# Side-chain swaps in a minibinder for a Desulfosporosinus ADP ribosyltransferase domain-containing protein

Target sequence: MEFLKSLKNNSSFRTFECRDAIRQWCDHYYSAWEQQLTSEEVKNIKLYTSCSFKYNEHFRHCKYPRFENKTQHIDSALNKASTPEDVIAFRWIDLEGLQGLGSTSTLYDGKKLLEKGFSSTTLFFNGNREYSADVLFILKVPKNFNGACLKNISNIRSEDELLLKRNSIYTVERTIYSTDAHAILLCNVQ

Starting binder: MEVKVTKDGITTNKGIKIEKLNFKQLFEFGDKLYEYFGPDKKDKANKIFWKTAKKFKKIVAESQ

Structure prediction before any mutation:
């Protein structure tokens, strides 16, 4: 994607060329954070990565109120995490997920979308559309944002995930309609 | 409001027309719905928009 090459060359936001670079980055910057986690924090992050759909339904629709205690442990873990530099993260969602972020109409520059749940993002972009996805978020995550690499904690083998705190606000910087099959939204995160 | 979604676009019985069917035009249709209904009927516009988006997704899937 030529837009990503331009973004890399014209901004402070880091991108990764391969998964090995991501793993080295995560090991370097998140080992101290990982050592600070309690057993309950680790347990609940692992649980989230195994059934994130249920957590996100709860945050958007109050569907599973018994998750509040478990959520507090994940909140505690992420409140201790900090992104070490400006980084680009990618998130595929479907139109139902976009509706859950409160989108109603045109995603104009400056529109704010509230993710009440955690943002499960990937640091790796290979150009492939994720299963059932309609929208790609390209997220400009600033330095010192509450987010953590889950490489050494997640139950999922493909460990490129950067998990962002609940109640992140995505501010649309630019809407890119590069194909008829999906929309691409460049957003600042706060 | 009655909304027809085809590969050629979106039409309504209230004069809203979109001549192509892609993601840009889907969200342009949303803007026209909110303009038509106004801020007091935002929920009606939102329901129609997401019903239309679901039909749009089906047509896009059938075109592949």
């Amino acid at each position: 994607m030529e837009f990503l090459k331009s973004l890399k060359n014209n901004s402070s936001f880091r991108t990764f060329e391969c998964r090995d670079a991501i793993r080295q980055w995560c090991d370097h910057y998140y080992s101290a954070w990982e050592q600070q986690l309690t057993s309950e924090e680790v347990k609940n992050i692992k649980l989230y990565t195994s059934c994130s759909f249920k957590y996100n339904e709860h945050f958007r629709h109050c569907k599973y109120p018994r998750f509040e205690n478990k959520t507090q442990h994940i909140d505690s873990a992420l409140n201790k995490a900090s992104t070490p530099e400006d980084v680009i993260a990618f998130r595929w969602i479907d139109l139902e997920g976009l509706q859950g972020l409160g989108s109603t109409s045109t995603l104009y520059d400056g529109k704010k979308l509230l993710e009440k749940g955690f943002s499960s993002t990937t640091l790796f972009f290979n150009g492939n559309r994720e299963y059932s996805a309609d929208v790609l978020f390209i997220l400009k995550v600033p330095k010192n944002f509450n987010g953590a690499c889950l490489k050494n904690i997640s139950n999922i083998r493909s460990e490129d995930e950067l998990l962002l705190k609940r109640n992140s606000i995505y501010t649309v910087e630019r809407t890119i309609y590069s194909t008829d099959a999906h929309a691409i939204l460049l957003c600042n995160v706060q | 409001m009655e909304v027809k979604v085809t590969k050629d676009g979106i039409t309504t019985n209230k004069g809203i027309k979109i001549e192509k069917l892609n993601f840009k035009q889907l969200f342009e249709f949303g803007d026209k719905l909110y303009e038509y209904f106004g801020p007091d009927k935002k929920d009606k516009a939102n329901k129609i928009f997401w019903k239309t988006a679901k039909k749009f997704k089906k047509i896009v899937a059938e075109s592949q």

All structures and binding outcomes here are computed, and none has been tested experimentally.

## Step 1: Ile23 and Thr31

Problem: Binder helix 1 gets isoleucine in place of Phe23, which contacts target Leu95, Asp134, Tyr177 and Ala181 through Ala183, and threonine in place of Asp31, which touches target Thr106. What's the predicted binding outcome?

Solution: A large improvement, making this the baseline. Ile23 keeps those partners except Ala181, Thr31 grazes target Ser105 and Thr106, and binder Trp50 and Lys57 gain hydrogen bonds to the target backbone. Less bulk or less charge may let the helices settle, but neither swap is isolated.

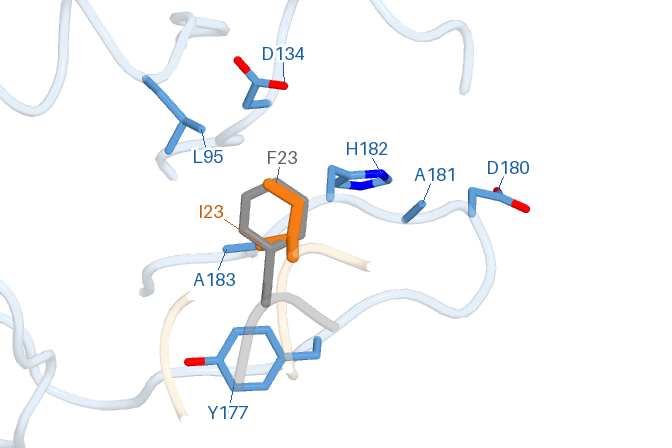
Isoleucine in place of Phe23 near target Leu95, Tyr177 and His182, with the old side chain gray, the new orange and the target blue. These views use one predicted model apiece and draw its polar contacts as dashes; the text follows the consensus of the predictions, so the two can differ.

## Step 2: Asp14, Phe34 and Ile53

Problem: The binder gets aspartate in place of loop residue Lys14, which has no lasting target contact; phenylalanine in place of Tyr34, against target Thr106; and isoleucine in place of helix 2's Ala53, grazing target Leu95. Is predicted binding more or less avid?

Solution: Much less avid, it seems. Phe34 and Ile53 both meet the target, but binder Trp50 loses target Ser103 and binder Asn46 loses target Thr104. The added contacts may come at helix 2's expense.

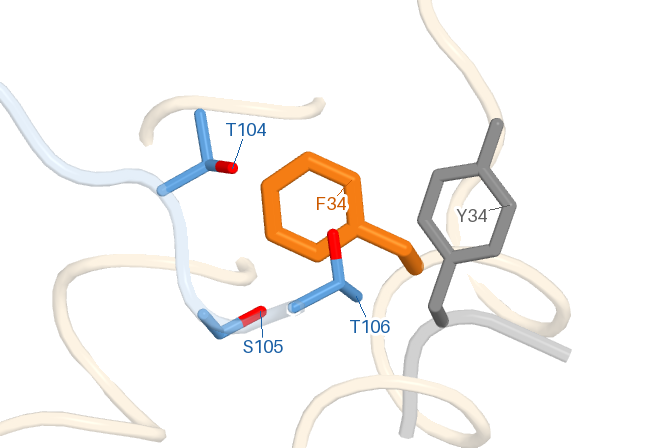
Phenylalanine in place of Tyr34, with target Thr104, Ser105 and Thr106.

## Step 3: Ile27 and Leu45

Problem: The binder gets isoleucine in place of Phe27, which rests on target Leu95, Leu98, Leu107 and Tyr177, and leucine in place of Ala45, which brushes target Ser105. Which way does this push predicted binding?

Solution: Sharply downward, with no reliable placement on the target. Isoleucine may not fill this hydrophobic patch as the ring does, though Leu45 could also interfere.

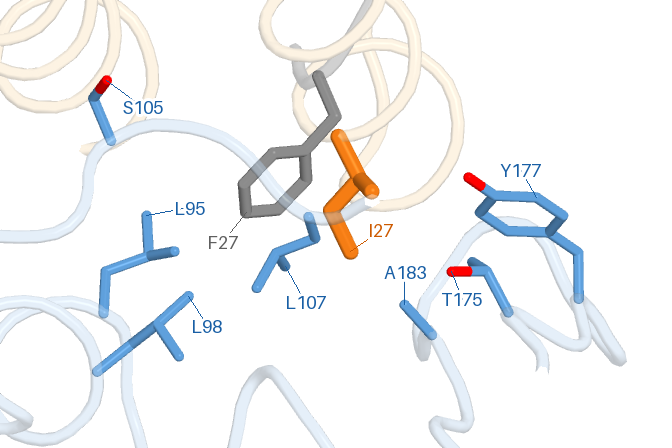
Isoleucine in place of Phe27, with target Leu95, Leu98, Leu107 and Tyr177.

## Step 4: Arg30 and Ala50

Problem: Arginine goes in place of binder Gly30, which skims target Ser105 and Thr106. Alanine goes in place of binder Trp50, which covers target Leu95, Leu98 and Gln99 and hydrogen-bonds to the Ser103 backbone. What's the modeled outcome?

Solution: A large reduction, and the pose becomes uncertain. Arginine may crowd the target loop, while alanine probably leaves a gap.

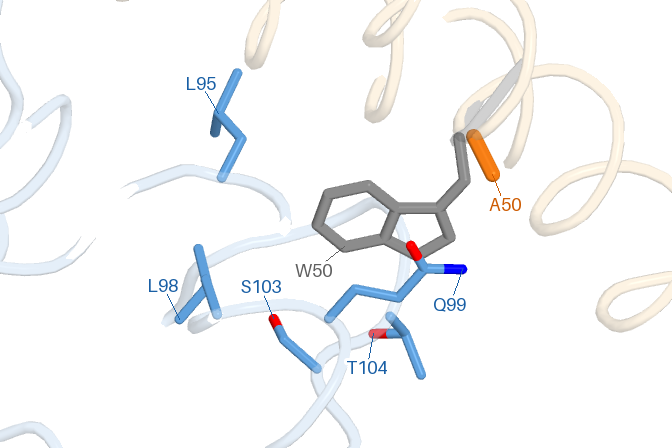
Alanine in place of Trp50, overlaid on the baseline pose near target Leu95, Leu98 and Gln99.

## Step 5: Phe34, Glu56 and Arg57

Problem: The binder gets phenylalanine in place of Tyr34, beside target Thr106; glutamate in place of Phe56, on target Leu95; and arginine in place of Lys57, which touches target Leu95, the Ser132 backbone and, through a salt bridge, Asp134. Should it bind more or less avidly?

Solution: Less avidly, the prediction suggests. Phe34 keeps Thr106, and Arg57 keeps the bridge while trading Ser132 for target Ala181. Glu56 loses Leu95, plausibly because a charge suits leucine poorly.

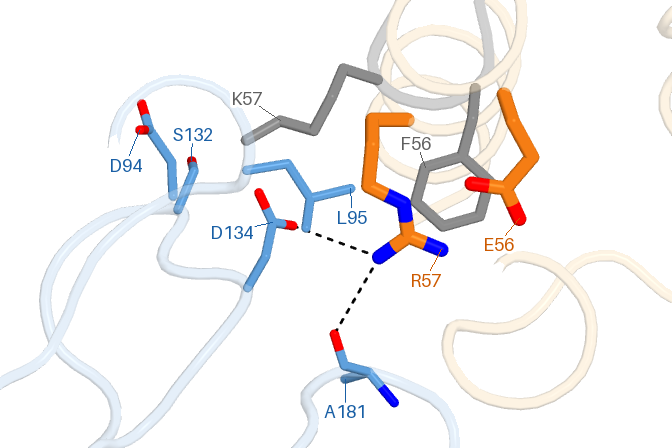
Arginine in place of Lys57 and glutamate in place of Phe56, with target Leu95 and Asp134.

## Step 6: Leu24 and Tyr57

Problem: Leucine goes in place of binder Lys24, which lies against target Tyr177, and tyrosine in place of binder Lys57, the partner of target Asp134. In which direction does computed binding move?

Solution: Steeply downward, leaving no trustworthy pose. Tyrosine cannot form the salt bridge, a likely cost, though Leu24 may contribute.

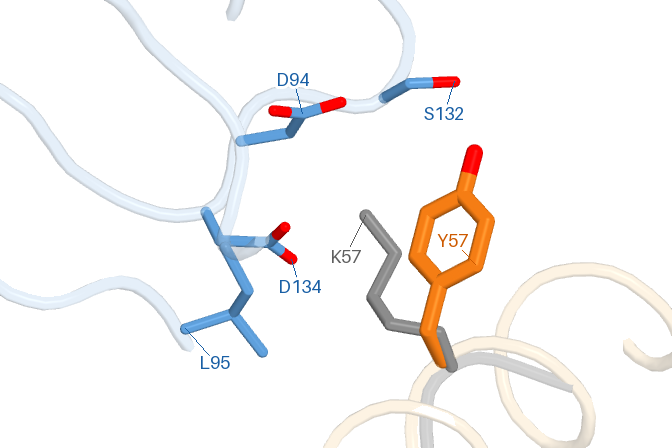
Tyrosine in place of Lys57, overlaid on the baseline pose near target Leu95 and Asp134.

## Step 7: Trp49, Tyr50 and Met56

Problem: Binder helix 2 gets tryptophan in place of Phe49, on target Ser105; tyrosine in place of Trp50, on target Leu95, Leu98, Gln99 and Ser103; and methionine in place of Phe56, on target Leu95. What outcome is predicted?

Solution: A large reduction. Trp49 keeps Ser105, but Tyr50 retains only Gln99, Met56 disengages, and binder Ile23 loses target Tyr177 and Ala183. Thinner coverage of the target's leucines probably matters.

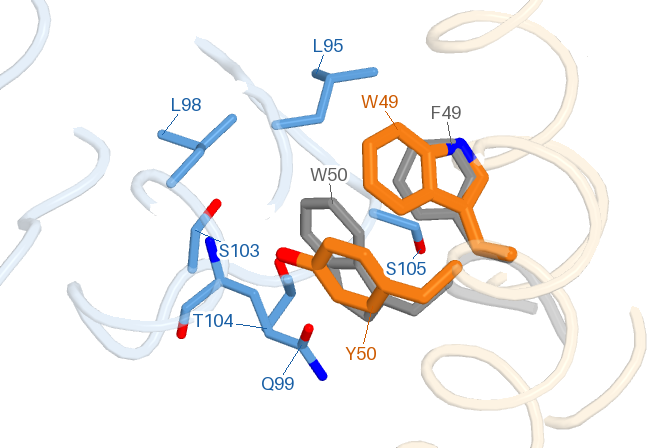
Tyrosine in place of Trp50 and tryptophan in place of Phe49, with target Leu95, Gln99 and Ser105.

## Step 8: Val23 and Arg57

Problem: The binder gets valine in place of Ile23, which meets target Leu95, Asp134, Tyr177, His182 and Ala183, and arginine in place of Lys57, salt-bridged to Asp134. Does modeled binding become more or less avid?

Solution: Less avid, it appears. Val23 touches only target Asp180 through His182, perhaps being too short for the hydrophobic patch. Arg57 keeps the bridge but loses the hydrogen bond to target Ser132.

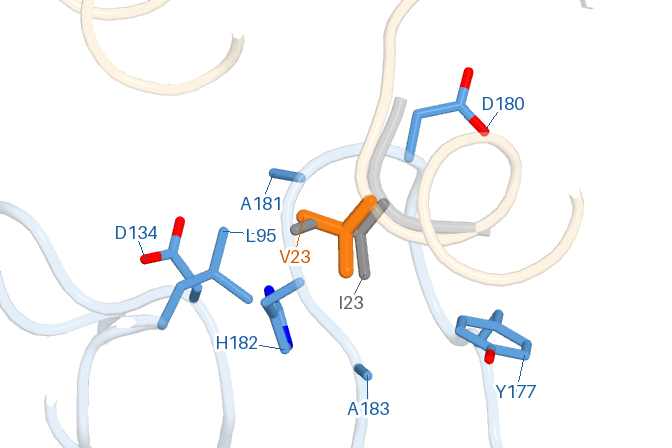
Valine in place of Ile23, with target Leu95, Tyr177 and Asp180 through Ala183.

## Step 9: Glu39, Leu50 and Ile53

Problem: The binder gets glutamate in place of Pro39, a loop residue without stable target contact; leucine in place of Trp50, which spans target Leu95, Leu98, Gln99 and Ser103; and isoleucine in place of Ala53, grazing Leu95. Where does this push predicted binding?

Solution: Upward, giving a new baseline. The binder shifts, setting Leu50 on target Glu96 and Gln99, Ile53 on Leu95 and Glu96, and Glu39 lightly on Thr104. Binder Ile23 and Phe27 gain backbone hydrogen bonds to target Asp180 and Thr106, respectively. Ile53 fared differently in step 2, so it may need the room that Leu50 frees.

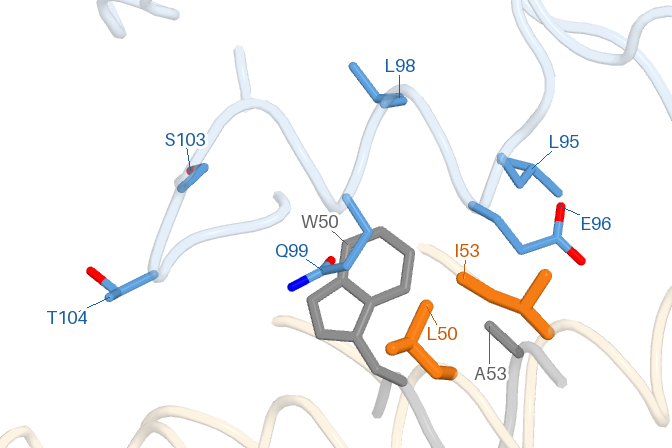
Leucine in place of Trp50 and isoleucine in place of Ala53, with target Leu95, Glu96 and Gln99.

## Step 10: His27 and His46

Problem: Histidine goes in place of binder Phe27, now against target Leu95, Leu98, Thr106, Tyr108, Tyr177 and Ala183, and in place of binder Asn46, hydrogen-bonded to target Gln99. What's the expected effect on binding?

Solution: A large reduction, without a dependable pose. A polar ring probably suits Phe27's greasy site poorly, and the Gln99 bond may also suffer.

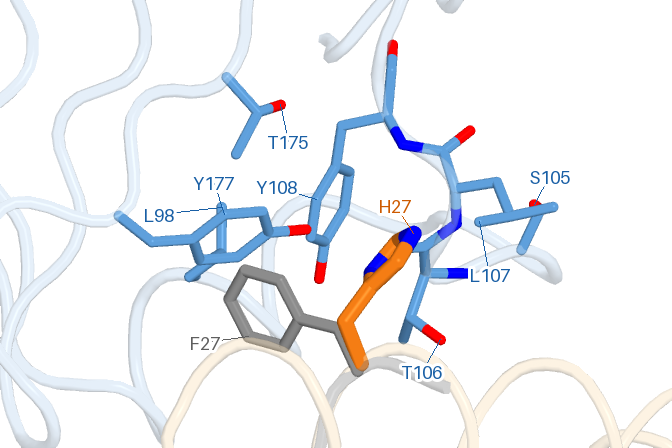
Histidine in place of Phe27, overlaid on the baseline pose near target Leu98, Tyr108 and Tyr177.

## Step 11: Trp27 and His54

Problem: The binder gets tryptophan in place of Phe27, among the target's leucines and tyrosines, and histidine in place of Lys54, which brushes target Glu96. Is it predicted to bind more or less avidly?

Solution: Far less avidly, it seems, and its position is unresolved. Tryptophan may be too large, while His54 gives up a positive charge near an acid.

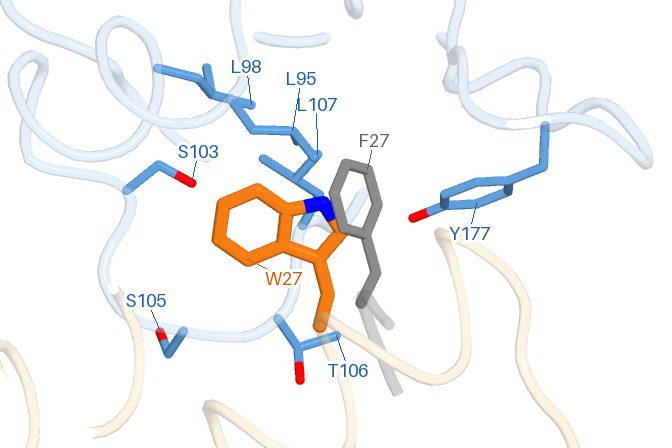
Tryptophan in place of Phe27, with target Leu95, Leu98 and Tyr177.

## Step 12: Tyr24, Glu46 and Tyr57

Problem: The binder gets tyrosine in place of Lys24, on target Tyr177; glutamate in place of Asn46, bonded to target Gln99; and tyrosine in place of Lys57, now bridging target Glu96 and Asp134. Which way does modeled binding go?

Solution: Far downward, with no convincing pose. Removing positive charge and adding negative charge plausibly hurts against this acidic surface.

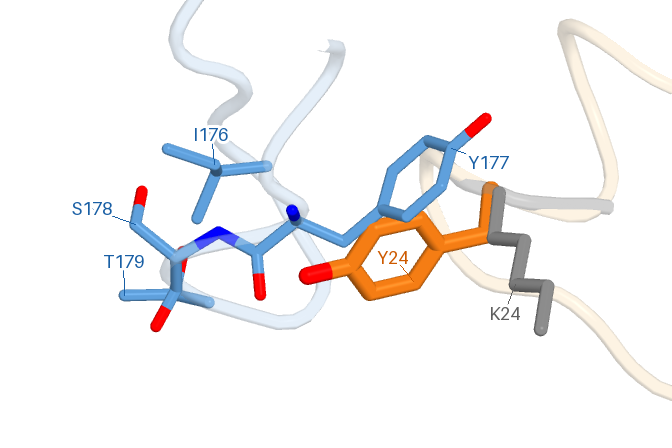
Tyrosine in place of Lys24, overlaid on the baseline pose near target Tyr177 and Thr179.

## Step 13: Trp24 and His57

Problem: Tryptophan goes in place of binder Lys24, beside target Tyr177, and histidine in place of binder Lys57, between target Glu96 and Asp134. What's the computed outcome?

Solution: A large reduction, and the binder cannot be placed reliably. Short, mostly neutral histidine probably cannot sustain the bridges, but Trp24's share is unknown.

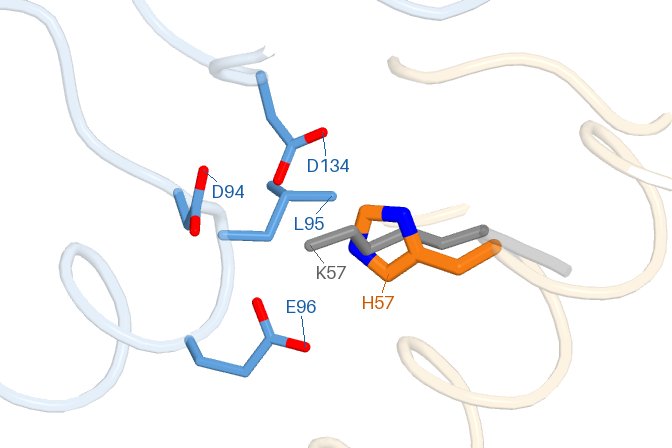
Histidine in place of Lys57, overlaid on the baseline pose near target Glu96 and Asp134.

## Step 14: Leu23 and Arg42

Problem: The binder gets leucine in place of Ile23, against target Leu95 and Asp180 through His182, and arginine in place of Lys42, which skims target Thr104. Is binding expected to be more or less avid?

Solution: Much less avid, by prediction. Leu23 adds target Tyr177 and Ala183, and Arg42 grazes target Ser103, but binder Phe27 loses target Ala183 and Thr106, hydrogen bond included. Leucine's different branching may displace that ring.

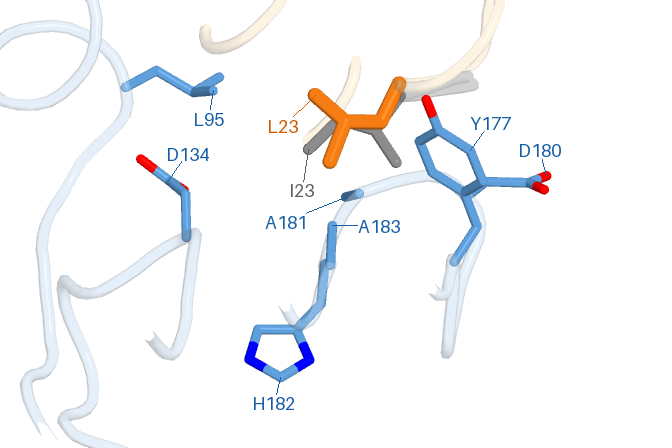
Leucine in place of Ile23, with target Leu95, Tyr177 and Ala183.

## Step 15: Phe23, Lys26 and Arg42

Problem: The binder gets phenylalanine in place of Ile23 and lysine in place of Leu26, both touching target Leu95, plus arginine in place of Lys42, near target Thr104. In which direction is binding predicted to move?

Solution: Strongly downward, with no settled pose. Extra bulk and charge beside Leu95 may disrupt packing, although Arg42, shared with step 14, could contribute.

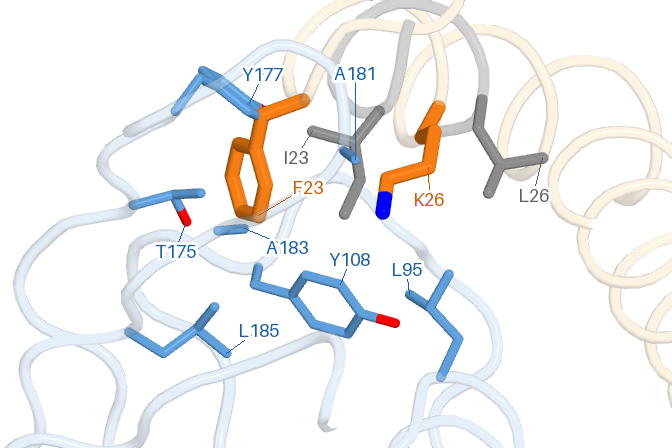
Phenylalanine in place of Ile23 and lysine in place of Leu26, overlaid on the baseline pose near target Leu95 and Tyr177.

## What this target wants

The best design comes from step 9 and carries Ile23, Thr31, Glu39, Leu50 and Ile53. It has a confidently modeled interface and is predicted to bind far better than the start.

Final binder: MEVKVTKDGITTNKGIKIEKLNIKQLFEFGTKLYEYFGEDKKDKANKIFLKTIKKFKKIVAESQ

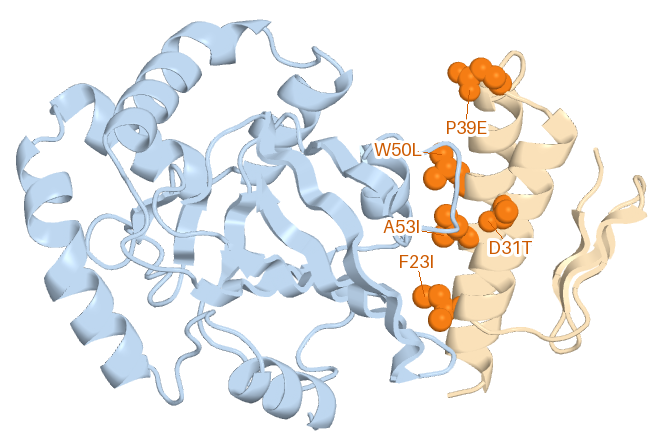
The final complex, with the target pale blue, the binder pale orange and the swapped side chains as orange spheres.

The predictions favor a hydrophobic cluster around target Leu95, built from binder Ile23, Leu26, Phe27, Ile53 and Phe56, with Leu50 alongside. Isoleucine fares best at binder position 23 and phenylalanine at 27, suggesting that shape matters as much as greasiness.

Around this cluster, they favor polar partners. Binder Thr31 hydrogen-bonds to target Thr106 and Leu107, binder Tyr34 and Asn46 to target Gln99, and binder Lys57 pairs with target Glu96 and Asp134. Binder Lys24 stays against target Tyr177.

The predictions discourage charges at binder positions 26 and 56, bulk at 30, alanine or tyrosine at 50, and rings at 24 or 57. Because every step combines swaps, each of these preferences is an inference.